Student: The target is the DUF3630 domain-containing protein from Idiomarinaceae.

Target sequence: MADTTIVLNHLPNDEAELDDWASEIVNAIGASVRETEVAADQYCWRLSINHQHWLLNYSAICESAWLQPLESSPAEVVEKLRCKGYLG

Starting minibinder: SDEDLRERLAEIVERLKEILEELKKLASEDDERLKRLIPKLERLIDNLEAILEGDEVDGDDPFLREILEPWINNNYPRIIKKFEEILEREEESQ

Co-folded model of the target and the binder:
């Protein structure tokens, strides 16, 4: 069960746009990027929002993106994404 | 355990290689979807093999574990379903 996972409808057009796309999401939620990783077919950004950690993920094969809180309540992040029109 | 994750990843790599070989056998020159997907599958396999060759699976790298375990449980089944559906369609078109 992934009740805390937030699926994004705003996706990069291709892998060349990943950094710009990630910056748009990061700026929209007021996060800072702590580290990045590529594992399997996923590009992952560890984010910090108000001292809470999140993962931003993009699957190249499935062409899907989601945010995953590691410690935090999602409500504030969901509202910021909703205001930008990034939720489905 | 660490050995369970390494064993699971090795099984996944072998399954993905089988799919890759089938896609290459069935792909026509005109299949634009497969032209885009085959390199992505090759890259996926290369990335997983690099993880298996390294020590990260045996170690306690939290970032790798936070990415790989959900990927195995949630994304890998979706990837397999996607390719199996593609293979079914290609076989029907033969």
């Amino acid at each position: 069960m992934a009740d805390t996972t937030i699926v994004l409808n705003h996706l990069p057009n291709d892998e060349a746009e990943l950094d710009d796309w990630a910056s748009e999401i990061v700026n929209a939620i007021g996060a800072s990027v702590r580290e990045t990783e590529v594992a399997a077919d996923q590009y992952c950004w560890r984010l910090s929002i108000n001292h809470q950690h999140w993962l931003l993920n993009y699957s190249a094969i499935c062409e899907s993106a989601w945010l995953q809180p590691l410690e935090s309540s999602p409500a504030e992040v969901v509202e910021k994404l909703r205001c930008k029109g990034y939720l489905g | 355990s660490d050995e369970d994750l390494r064993e699971r990843l090795a099984e996944i790599v072998e399954r993905l290689k089988e799919i890759l070989e089938e896609l290459k056998k069935l792909a026509s020159e005109d299949d634009e979807r497969l032209k885009r997907l085959i390199p992505k599958l090759e890259r996926l396999i290369d990335n997983l093999e690099a993880i298996l060759e390294g020590d990260e699976v045996d170690g306690d790298d939290p970032f790798l574990r936070e990415i790989l375990e959900p990927w195995i449980n949630n994304n890998y089944p979706r990837i397999i379903k996607k390719f199996e559906e593609i293979l079914e369609r290609e076989e029907e078109s033969q």

All structures and binding effects here are predictions rather than measurements, and may be mistaken.

What does the binder substitution S93A do in the first trial?

Tutor: Predicted binding is unchanged. Neither serine nor alanine keeps a contact with the target from this end of helix 3. The starting design remains the template, the best design so far, on which each trial builds.

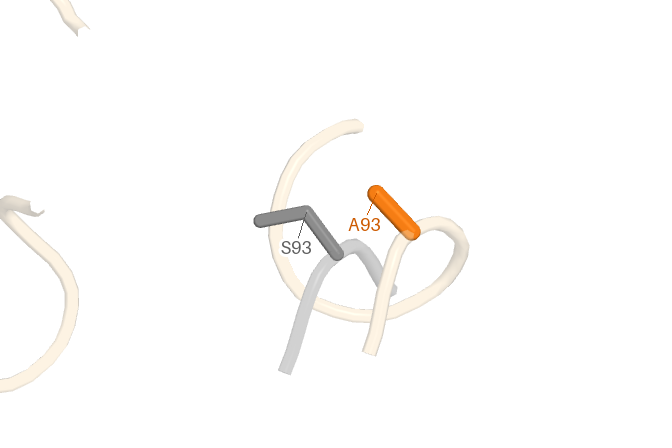
S93A, with the old side chain gray and the new one orange; target residues, blue in close-ups, are too distant to appear here. In every panel, a dashed line is a polar contact in that particular model; only those that persist from model to model count as bonds in the text.

Student: What about E66W/K82M, both in helix 3?

Tutor: The pair ranks better and becomes the template. Binder Glu66 forms a salt bridge with target Arg46 and rests against target Leu70; tryptophan gives up the bridge but keeps the Leu70 contact. Binder Met82 only grazes target Ile61, which lysine packs against. A larger nonpolar surface beside Leu70 may help, but neither substitution is tested alone.

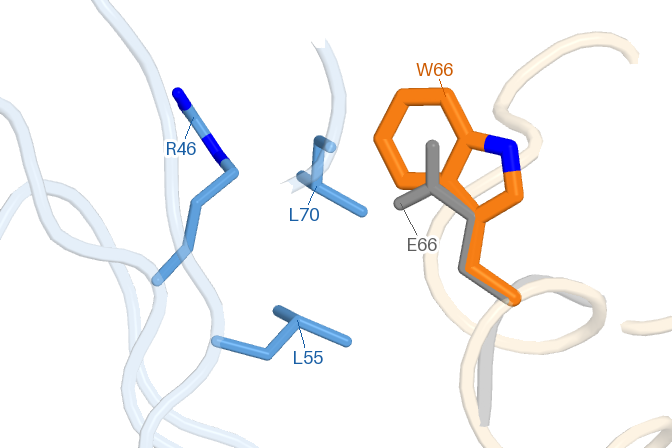
E66W with target Arg46, Leu55 and Leu70.

Student: And L64R, in the same helix?

Tutor: Computed binding goes down. Binder Leu64 lightly touches target Glu37 and Ala39, whereas arginine finds no lasting partner, despite the nearby acid. Binder Phe63 also trades target Glu35 and Thr36 for Ala39, suggesting that local packing shifts.

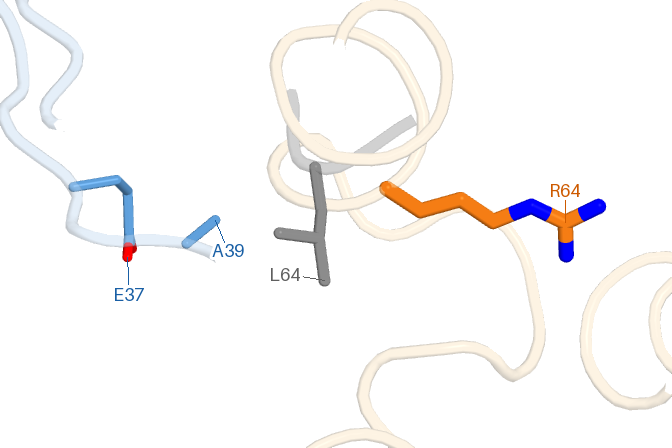
L64R beside target Glu37 and Ala39.

Student: How does K40R fare in helix 2?

Tutor: It ranks worse. Both side chains hydrogen-bond to the backbone of target Ala60 and form a salt bridge with target Glu63. Packing moves from target Ile61 to Ala60, and binder Trp66 gains contact with target Arg46. These small differences don't clearly explain the decline.

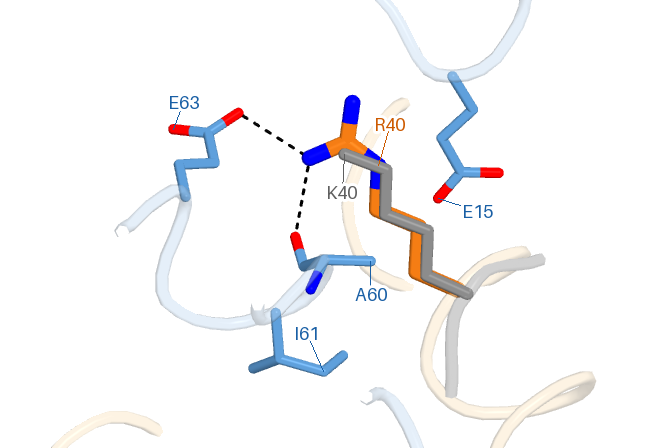
K40R with target Glu15, Ala60, Ile61 and Glu63.

Student: What happens with L68F in helix 3?

Tutor: Predicted affinity falls sharply. Binder Leu68 sits against target Ala39, and with phenylalanine the binder can't be placed reliably. The rigid ring may be too bulky for that space.

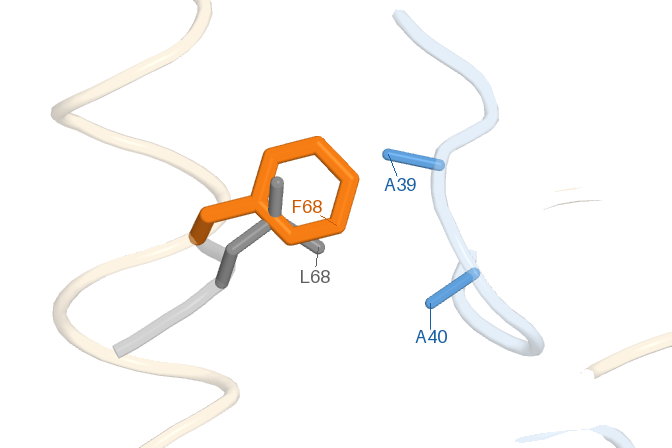
L68F near target Ala39 and Ala40.

Student: And R36K/L44A in helix 2?

Tutor: The modelled interface improves, so both enter the template. Binder Lys36 lacks arginine's salt bridge to target Glu63. Binder Ala44 keeps leucine's contacts with target Ala40 and Asp41 but no longer reaches Ile61, while binder Ile67 gains target Gln42. A smaller residue at 44 might let the helices settle closer, though the credit can't be divided.

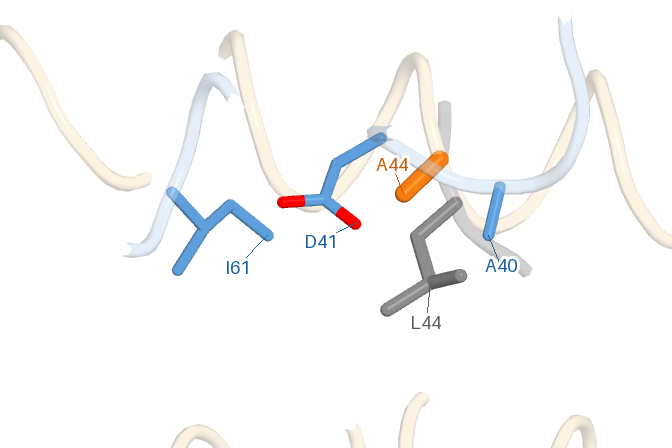
L44A with target Ala40, Asp41 and Ile61.

Student: What does L64R/I67V do?

Tutor: It ranks far worse, with no dependable model of the complex. In the template, binder Leu64 lies against target Glu37, and binder Ile67 covers Glu37, Ala39, Gln42 and Cys44 on the target's strands. Adding charge while trimming a neighbour could disrupt this patch, but this trial can't separate the effects.

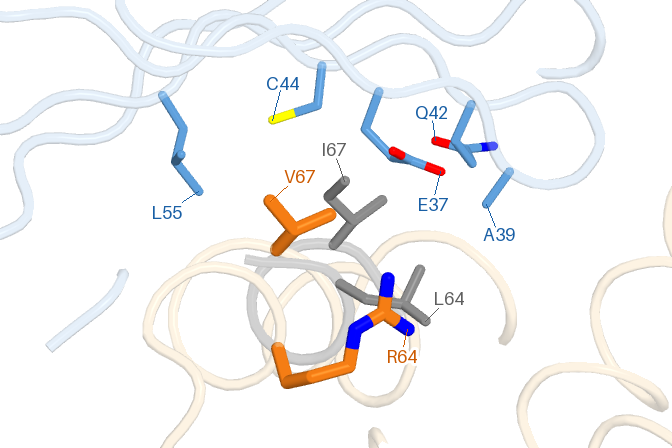
L64R/I67V with target Glu37, Ala39, Gln42, Cys44 and Leu55.

Student: And L64R alone on this template?

Tutor: Predicted binding is greatly reduced, and the binder's placement is again uncertain. Arginine is therefore enough to cause such a drop without the valine. Both templates prefer leucine, perhaps because it fits compactly beside target Glu37.

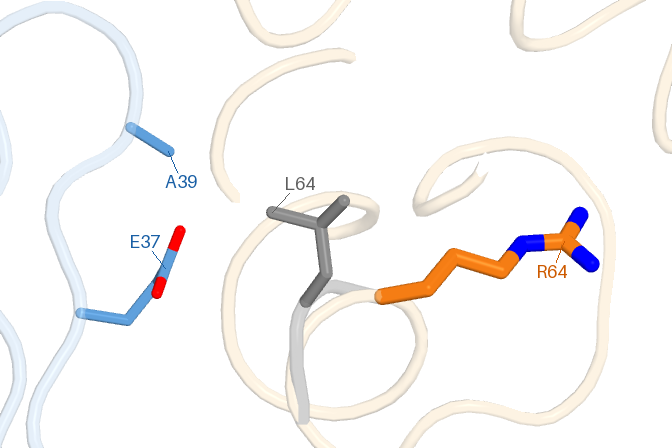
L64R laid onto the earlier design's pose, near target Glu37 and Ala39.

Student: What about K40R/I67V?

Tutor: It ranks about the same, so the template stays. Binder Arg40 retains the links to target Ala60 and Glu63 but loses Ile61, and binder Val67 holds only target Cys44. Binder Asp61 also ceases to sit near the like-charged target Glu35. That relief might offset the lost packing, but it is unclear why arginine is tolerated here and not earlier.

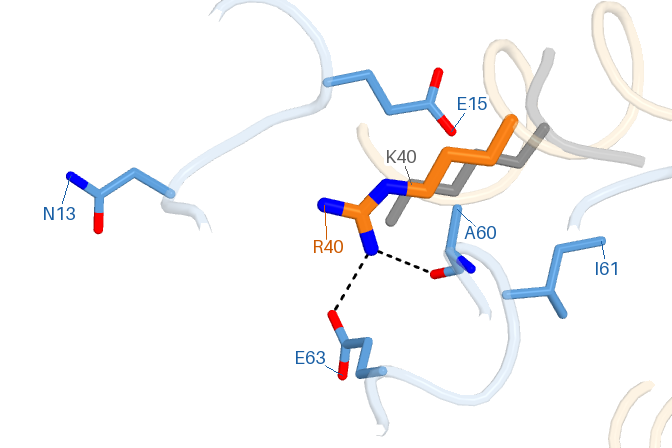
K40R among target Asn13, Glu15, Ala60, Ile61 and Glu63.

Student: How does N47I/W66I compare?

Tutor: The modelled interface deteriorates badly. In helix 2, binder Asn47 contacts target Val38 and Ala40 and hydrogen-bonds to the Ala40 backbone; isoleucine's side chain can't make that bond and just brushes Ala40. Binder Ile66 keeps target Leu70 but loses Leu55. Binder Ile67 and Leu68 also lose target Gln42 and Ala39, respectively. Either substitution could be responsible.

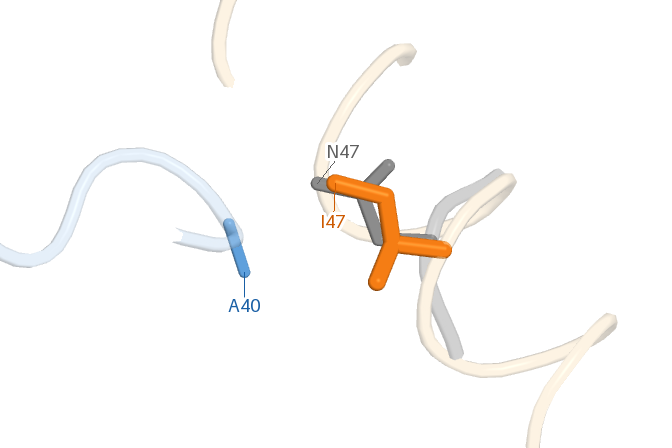
N47I beside target Ala40, with the old binder laid onto the new pose.

Student: And W71Y in helix 3?

Tutor: Computed binding goes down steeply. Binder Trp71 lies against target Ala40 and Gln42 and hydrogen-bonds to Asp41. Tyrosine keeps only Ala40, and binder Ile67 and Leu68 lose the same contacts as in the previous trial. Tryptophan's broad ring and its NH donor probably offer a geometry that tyrosine can't match.

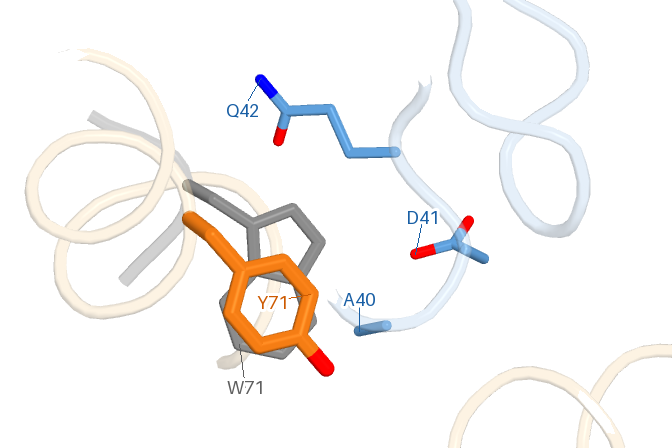
W71Y with target Ala40, Asp41 and Gln42.

Student: What comes of N47H/I67P?

Tutor: It ranks much worse, and no trustworthy bound arrangement emerges. Proline may distort helix 3 where it meets the target's strands, and histidine may not reproduce binder Asn47's hydrogen bond to target Ala40. Their separate effects are unknown.

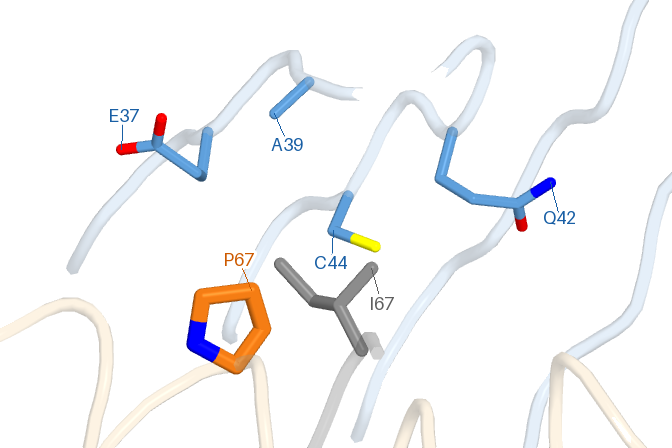
I67P with target Glu37, Ala39, Gln42 and Cys44.

Student: What about R43Q/I79V?

Tutor: Predicted affinity falls a long way, leaving the new contacts uncertain. In the template, Arg43 in binder helix 2 forms a salt bridge with target Glu15, and Ile79 in binder helix 3 leans on target Ile61. Glutamine removes the charge and valine shortens the nonpolar reach; either or both could matter.

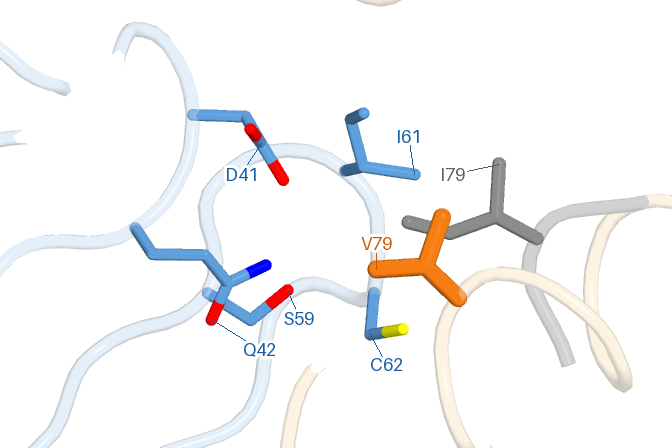
I79V with target Asp41, Gln42, Ser59, Ile61 and Cys62.

Student: And R78I in helix 3?

Tutor: Computed binding holds steady, and the template keeps arginine. Both side chains merely skim target Cys62, which suggests this position contributes little.

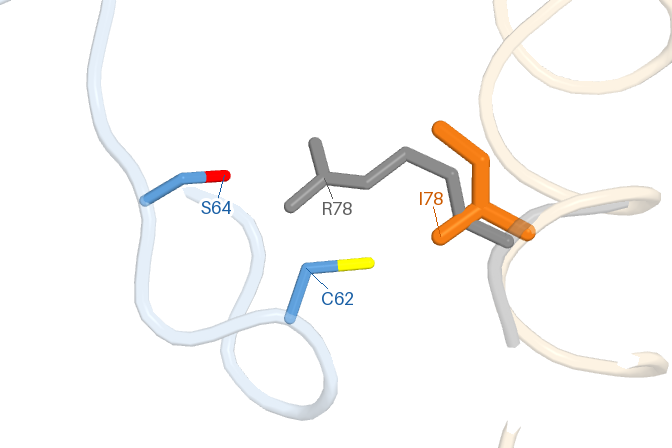
R78I near target Cys62 and Ser64.

Student: What does N75Q do, a turn earlier in that helix?

Tutor: Predicted binding is improved, and the substitution is kept. Binder Asn75 makes only glancing contact with target Gln42, Ser59, Cys62 and Trp66. Glutamine packs against that target tryptophan, plausibly thanks to its extra methylene. Elsewhere, the binder's own Trp66 gains target Arg46, binder Phe63 moves from target Glu35 and Thr36 to Ala39, and binder Asp61 is no longer close to target Glu35. The benefit may therefore extend beyond position 75.

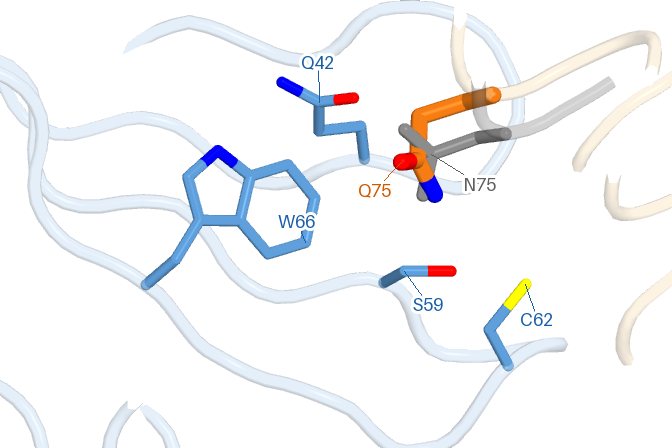
N75Q with target Gln42, Ser59, Cys62 and Trp66.

Student: And W66R/L68Y?

Tutor: This ranks far worse, with no reliable placement on the target. Binder Trp66 rests on target Arg46 and Leu70, so arginine there could meet charge repulsion. Binder Leu68 lightly touches target Ala39, and tyrosine might crowd that spot, as suspected for phenylalanine. Neither cause is isolated.

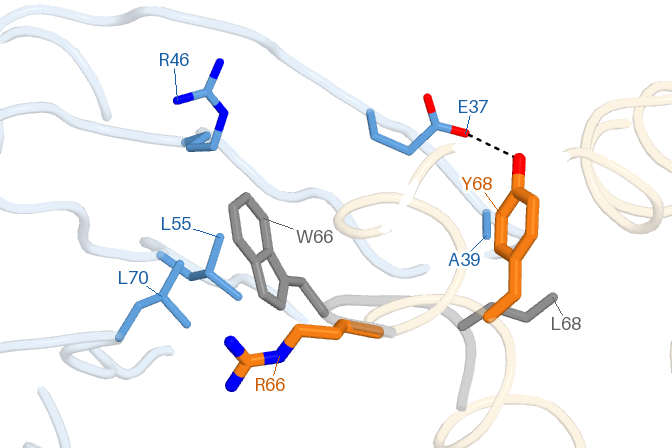
W66R/L68Y with target Glu37, Ala39, Arg46, Leu55 and Leu70.

Student: Which design is best overall?

Tutor: The template carrying R36K/L44A/E66W/N75Q/K82M. It ranks far better than the start, and its interface is predicted with confidence.

Final sequence: SDEDLRERLAEIVERLKEILEELKKLASEDDERLKKLIPKLERAIDNLEAILEGDEVDGDDPFLRWILEPWINNQYPRIIKMFEEILEREEESQ

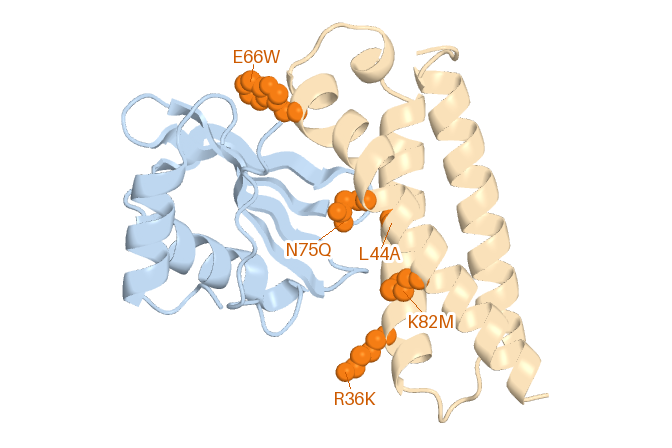
The final complex, with the target pale blue, the binder pale orange and side chains that differ from the start as orange spheres.

Student: So what does this target want from a binder?

Tutor: The predictions favor close packing around two target loops, supported by well-placed polar groups. At target Ala40 and Asp41, they favor binder Trp71, which both packs and hydrogen-bonds. Paired substitutions also point to a hydrogen-bonding Asn47 and a small Ala44.

At the loop containing target Ile61, the preferred binder offers nonpolar Ile79, Met82 and Phe83, while its positive Lys40 and Arg43 pair with target Glu63 and Glu15. Along the target's strands, it keeps hydrophobic Phe63, Leu64, Ile67 and Leu68, and reaches target Trp66 with Gln75. Its own Trp66, introduced together with Met82, covers target Arg46 and Leu70.

The predictions argue against arginine at binder position 64, phenylalanine at 68, tyrosine at 71 and, less consistently, arginine at 40. Proline at 67, tyrosine at 68 and the replacements tried for Arg43, Asn47, Trp66 and Ile79 also look unfavorable, though that evidence comes only from pairs.